Editing a nanobody against UPF0235 protein KDB31_10990

An arginine in a loop of the target, UPF0235 protein KDB31_10990 from Acidimicrobiales, meets both the framework and the binding loops (CDRs) of the starting nanobody. Beside it, the target's strands present a mixture of nonpolar and charged side chains. All structures and binding changes described here are computed predictions, not observations.

Target sequence: MSEAVWAQQTDRGWVLRIRVQPSAGRSKVVGEHGGALKVRVAAPANEGKANAELVRFLAKTLGVSRGSVELVSGERSRDKAVAVQCDADAIQGLASDLRGR

Starting binder: DVQLVESGGGLVQPGGSLRLSCAASGDTSGIFDTGWYRQAPGKQRELVATIFIRGGTNYADSVKGRFTISRDNAKNTVYLQMNSLRPEDTAVYYCNAASLKGDRIDGEYWGQGTLVTVSS

Here is the predicted structure of the unmutated complex.
């Protein structure tokens, strides 16, 4: 399987490179750019709400519990790292979806 | 580099309790995810519990409600409190940690293990 450039594997999961875009609409994975997964985040532009929505959205998208996802870098930046405890099938499925678009 | 040293294993009767410690030393500032695995004789190593640096936890179904993972950042130590122990919990318990530098995985580390034996 092709390795997604935005996902680095660990023994128990992945660290994802995320570029966040603010949005008034729904949260959505919108593409890949510059080695990051671009994610539109439907939350007020302030502080912790956008970070909380990103984590909630990724947990839902990857089919894992909220406790399996944590923002680990970039708390106040659009360029973030998010740790996720999920299997490779979840990452592969998301990567395949994006490339099939 | 990071070094992980487990301690707290031993022999205990069914229904008893033990607390395992995983002490981290070296360049520990980037650790974001620490976990406990176990391996019983003749079995594959399995994940038991994990804790993220900011407190998110996860547990294997077989230990939920009996085991609690926690962290003391001042001591760079992660604990596994094991209650209501059963013979099937007998295993060597290993600590594992992953670290970041910036947005890049910097390393993954393992301890040498501590033996837990649950027997009458």
């Amino acid at each position: 399987m092709s390795e997604a450039v935005w996902a680095q594997q660990t023994d128990r999961g992945w660290v994802l490179r995320i570029r966040v875009q603010p949005s008034a609409g729904r949260s959505k994975v919108v593409g890949e750019h510059g080695g990051a997964l671009k994610v539109r985040v439907a939350a007020p532009a302030n502080e912790g709400k956008a970070n909380a929505e990103l984590v909630r959205f990724l947990a839902k998208t990857l089919g894992v519990s909220r406790g399996s996802v944590e923002l680990v870098s970039g708390e106040r930046s659009r360029d973030k790292a998010v740790a996720v405890q999920c299997d490779a099938d979840a990452i592969q499925g998301l990567a395949s979806d994006l490339r099939g678009r | 580099d990071v070094q992980l040293v487990e301690s707290g294993g031993g022999l205990v009767q069914p229904g008893g309790s033990l607390r395992l410690s995983c002490a981290a030393s070296g360049d520990t500032s980037g650790i974001f995810d620490t976990g406990w695995y176990r391996q019983a004789p003749g079995k594959q190593r399995e994940l038991v519990a994990t804790i993220f640096i900011r407190g998110g936890t996860n547990y294997a179904d077989s230990v939920k409600g009996r085991f609690t993972i926690s962290r003391d950042n001042a001591k760079n130590t992660v604990y596994l409190q094991m209650n209501s122990l059963r013979p099937e919990d007998t295993a060597v318990y290993y600590c594992n940690a992953a670290s970041l530098k910036g947005d890049r995985i910097d390393g993954e580390y393992w301890g040498q293990g501590t033996l837990v034996t649950v027997s009458s």

Numbering is sequential along each chain, with no antibody scheme, making that arginine R12. All edits are in the binder, and each mutant is compared with the parent sequence, the best design so far.

1. What does F52N/R54K/R104G do? Result: It is predicted to impair binding greatly. In CDR2, binder F52 lies across target S68, V69, E70, A83 and Q85, while binder R54 forms a salt bridge with target E75. Losing the broad ring may outweigh any relief of repulsion between binder R104 and target R17, but the mutant has no reliable pose to check.

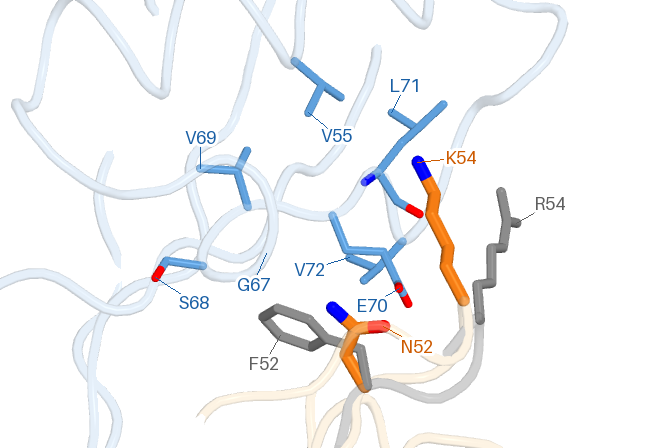
F52N/R54K overlaid on the parent pose near target S68 and E70, with old side chains gray, new ones orange and target residues blue. Only one of the repeated predictions is pictured each time, with dashes for its possible hydrogen bonds; the description keeps to bonds found in a majority of the models.

2. How does G35F/R104H/I105Q fare? Result: Predicted affinity is far lower. In CDR3, binder I105 rests against target Q8, T10 and V15, and in CDR1, G35 grazes target R12. The new contacts are uncertain, but glutamine may weaken nonpolar packing, and phenylalanine may crowd the target's arginine.

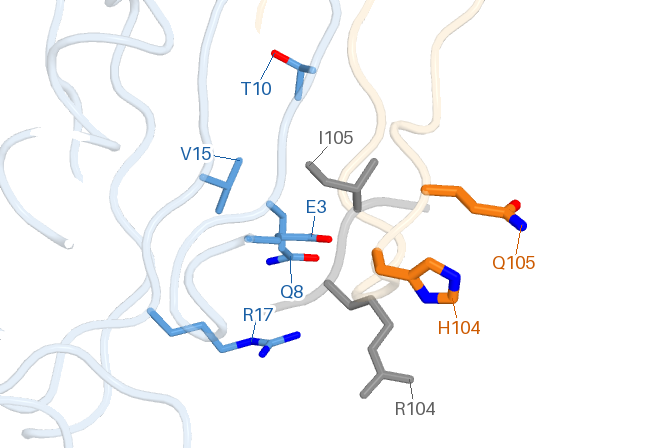
I105Q/R104H overlaid on the parent pose near target Q8, V15 and R17.

3. What follows from T50D/D103T? Result: The mutant is predicted to bind much worse. Binder T50 touches target R12 and hydrogen-bonds to target Q85, while binder D103 pairs with target R17. Threonine cannot keep that salt bridge, and aspartate may be costly to bury at 50, though no dependable structure tests either idea.

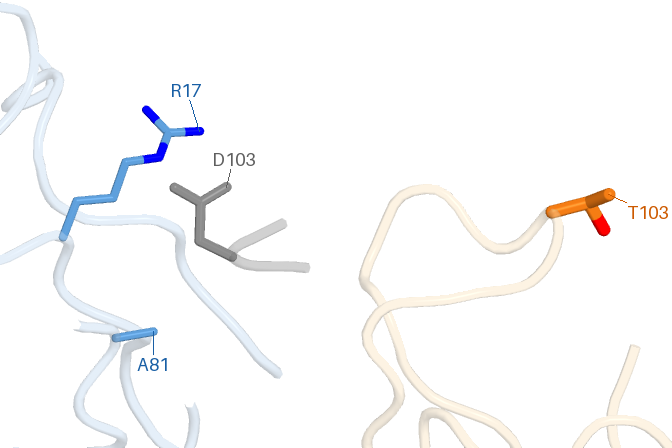
D103T overlaid on the parent pose near target R17 and A81.

4. What about T57Y/D103W? Result: Predicted affinity is essentially unchanged, and the parent sequence stays. Binder W103 exchanges the salt bridge for packing against target D79, K80 and A81, keeping its backbone hydrogen bond to target Q8. Binder position 57 only brushes target G67 either way, and binder N58 loses its hydrogen bond to target Q85. Gains and losses may cancel.

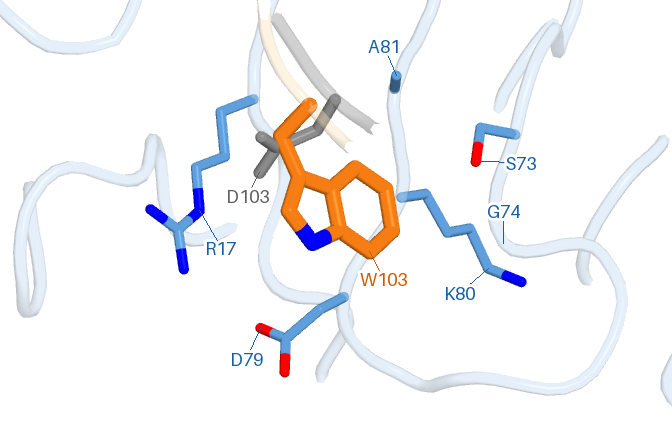
D103W beside target R17, D79, K80 and A81.

5. How does F32W/G35R/T57L compare? Result: It is predicted to bind far worse. Binder F32 covers a nonpolar patch of target V15, V72 and A83, whereas binder T57 is peripheral. The mutant cannot be placed reliably, but tryptophan may overfill the patch, and arginine at 35 may crowd or repel target R12.

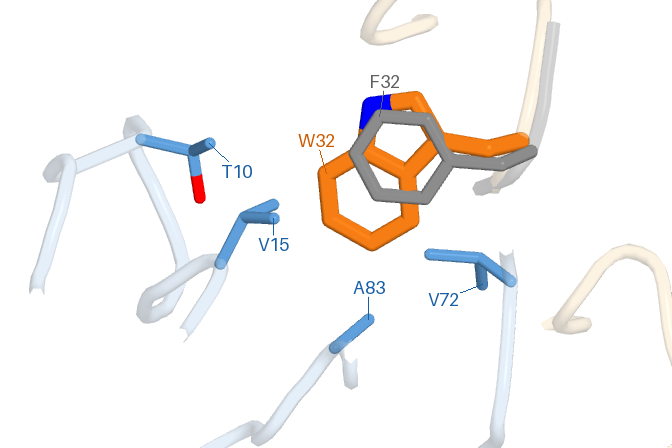
F32W overlaid on the parent pose near target V15, V72 and A83.

6. What happens with F32S/G35Y/N58Y? Result: Predicted affinity is much lower. Serine would leave the nonpolar patch poorly covered, while the tyrosines add bulk near target R12 and replace an asparagine that hydrogen-bonds to target S68 and Q85. With the new geometry unresolved, any of these could be responsible.

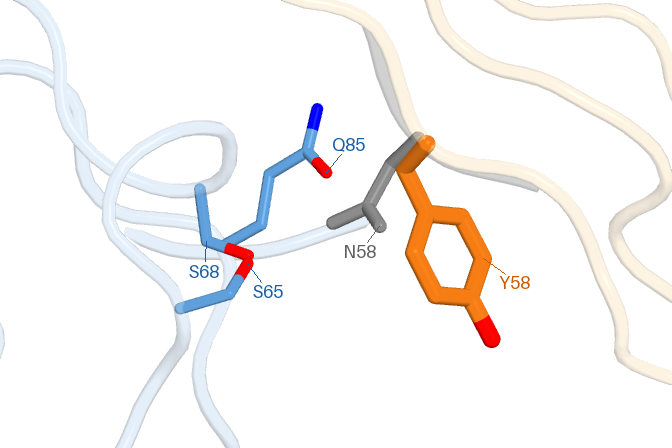
N58Y overlaid on the parent pose near target S68 and Q85.

7. What is the effect of F32I/R54F? Result: The pair is predicted to impair binding severely. No trustworthy pose emerges. Isoleucine is nonpolar but may not match the flat ring's fit against target V15 and V72, and phenylalanine at 54 cannot form a salt bridge with target E75.

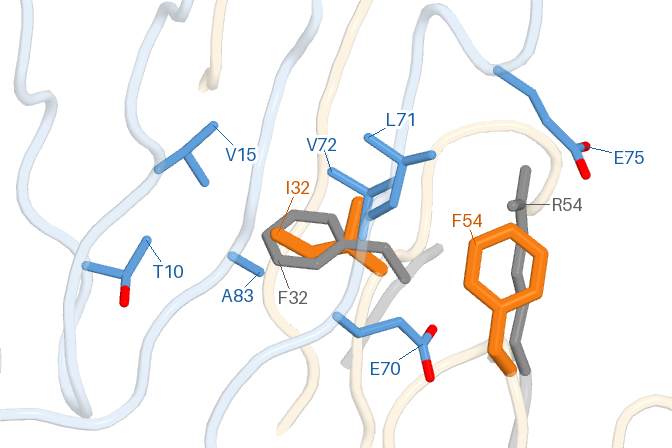
F32I/R54F overlaid on the parent pose near target V15, V72 and E75.

8. How does D103F/E108Q fare? Result: It is predicted to improve binding and becomes the parent sequence. Binder F103 gives up the salt bridge to lie against target D79, K80 and A81, retaining its backbone bond to target Q8. Binder Q108 keeps the contacts with target T10 and the D11 backbone without bringing a negative charge near that aspartate. Binder D33 and N96 gain hydrogen bonds to target R12 and D11, respectively. Ring packing and reduced repulsion may both contribute.

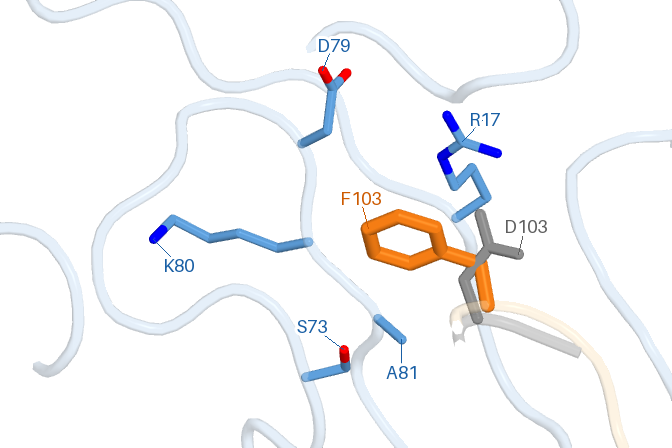
D103F beside target R17, D79, K80 and A81.

9. What does F52L/S99T/G102N do? Result: Predicted affinity is higher, and all three edits carry forward. Binder L52 keeps a smaller footprint, on target E70 and A83. Binder position 99 still makes no lasting contact, and 102 shifts from grazing target S73 to grazing R17. The benefit may be indirect, since binder I53 now meets target V72, and binder Y37 and R104 hydrogen-bond to target D11 and the V5 backbone, respectively.

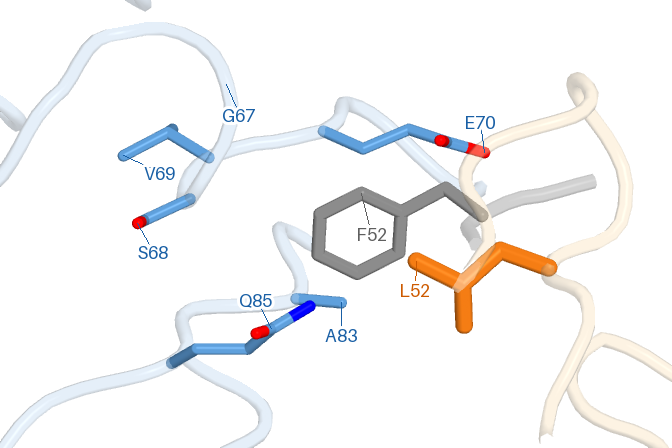
F52L beside target E70, A83 and Q85.

10. What about T50Q/N102W/R104L? Result: This mutant is predicted to bind far worse. Binder Q50 stays against target R12, and binder W102 adds a backbone hydrogen bond to target S73. However, leucine at 104 loses the arginine's bond to target V5 and most of its contact with target Q8, and binder Y37 loses its bond to target D11. These losses plausibly dominate.

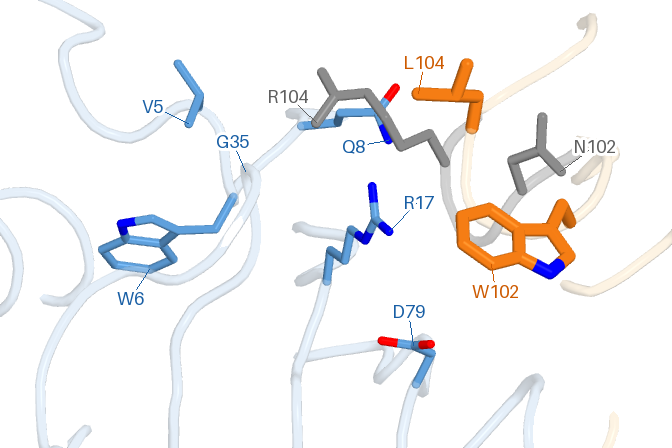
N102W/R104L beside target V5, Q8 and R17.

11. What follows from N58E/N96W/I105T? Result: The edits are predicted to impair binding greatly. Binder N58 contacts target Q85, binder N96 hydrogen-bonds to target R12, and binder I105 lies against target Q8 and V15. Tryptophan may crowd the arginine and threonine may cover less surface, but the mutant's placement is uncertain.

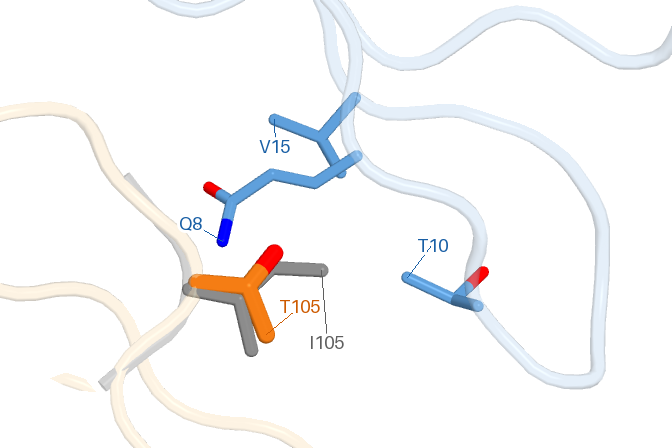
I105T overlaid on the parent pose near target Q8, T10 and V15.

12. How does A98L compare? Result: It is predicted to bind better and joins the parent sequence. Alanine at this CDR3 position makes no persistent contact, whereas leucine reaches target T10 and R12. This lone edit earns the credit, probably by filling space against the nonpolar parts of those side chains.

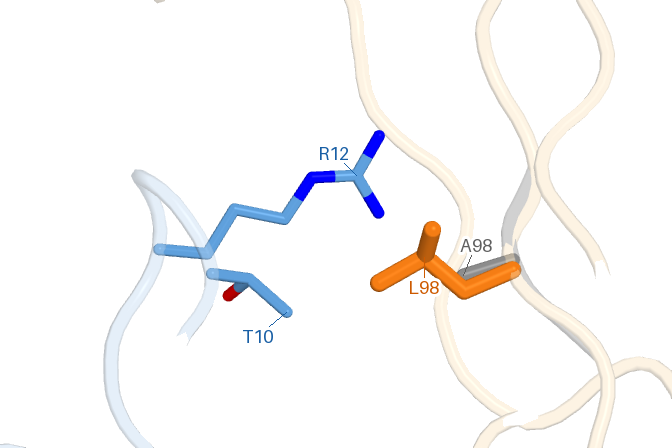
A98L beside target T10 and R12.

13. What happens with D33E/G56N/Q108S? Result: Predicted affinity is higher, so the edits are kept. Binder E33 still rests on target R12 but lacks the aspartate's salt bridge and backbone hydrogen bond. Binder N56 loses glycine's backbone bond to target E70, and binder position 108 has no stable contact before or after. Elsewhere, binder L47 gains contact with target D11, while binder R54 loses its bridge to target E75. These changes, mostly losses, do not explain the outcome.

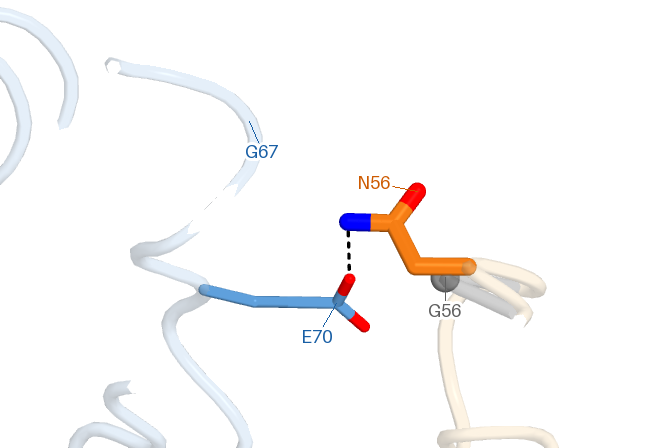
G56N beside target G67 and E70.

14. What is the effect of R54D/F103V/I105L? Result: The mutant is predicted to bind much worse. Binder R54 lies against target E70, which could repel an aspartate. Valine probably cannot span target R17, S73, D79 and K80 as binder F103 does, and leucine changes the shape offered to target Q8 and V15. No reliable pose separates these possibilities.

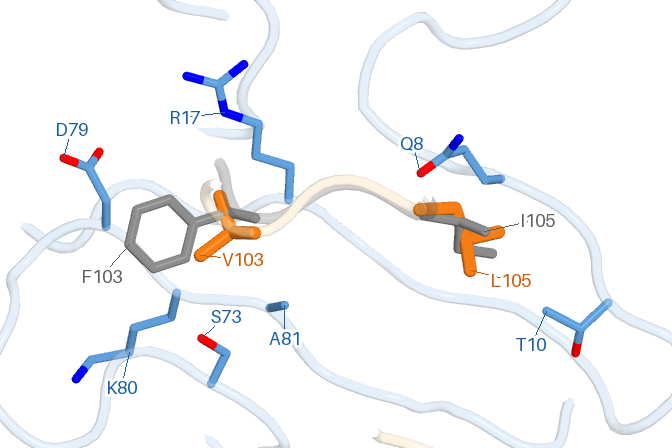
F103V/I105L overlaid on the parent pose near target Q8, R17 and K80.

15. What does L52Y/R54H/L100G do? Result: It is predicted to impair binding severely. Glycine removes the side chain covering target V72 and A81. Tyrosine may not fit where binder L52 meets target R12 and E70, and histidine offers that glutamate less positive charge than arginine does. The new arrangement remains unresolved.

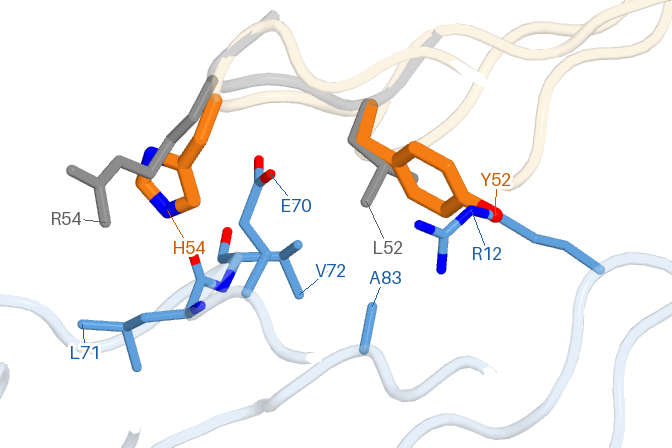
L52Y/R54H overlaid on the parent pose near target R12 and E70.

16. How does E33P/G55P/F103Y fare? Result: Predicted affinity is far lower. Binder E33 contacts target R12, and binder G55 skims target E70. Prolines could distort these CDR1 and CDR2 backbones, so without a dependable pose the loss cannot be pinned on the added hydroxyl at 103.

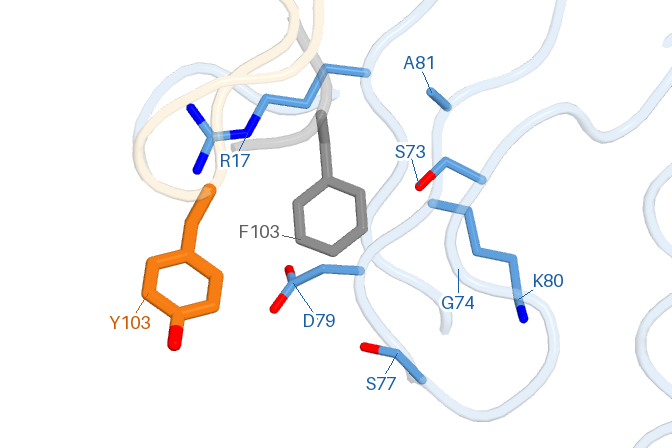
F103Y overlaid on the parent pose near target R17, S73, D79 and K80.

The best design overall is mutant 13, which is predicted to bind far better than the starting binder. Relative to the start, it carries D33E/F52L/G56N/A98L/S99T/G102N/D103F/E108S.

Final binder: DVQLVESGGGLVQPGGSLRLSCAASGDTSGIFETGWYRQAPGKQRELVATILIRGNTNYADSVKGRFTISRDNAKNTVYLQMNSLRPEDTAVYYCNALTLKNFRIDGSYWGQGTLVTVSS

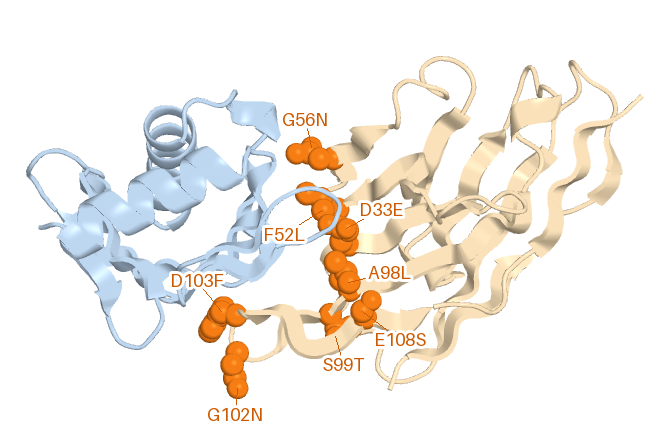
The final complex, with the target pale blue, the binder pale orange and side chains that differ from the start as orange spheres.

Against this target, the predictions favor well-fitted nonpolar side chains on the strands: binder F32, I53, L100 and I105 together cover target V15, V72 and A81, and binder F103 lays a ring against target R17, S73, D79 and K80. Near target T10 and R12 they favor leucine at binder 98, the only edit tested alone. Binder E33 and L52 also pack against target R12, and the starting salt bridges appear dispensable.

The favored design keeps arginine at binder 54 against target E70 and at 104 near the target V5 backbone. It also keeps hydrogen bonds from binder Y37, N58 and the I105 backbone to target D11, Q85 and Q8, respectively.

The predictions disfavor mutants that add bulk at binder 35 or 96, replace F32, T50, R54, R104 or I105, strip the side chain from 100, or put prolines at 33 and 55. Each of these cautions comes from combined edits, so none is established for a single position.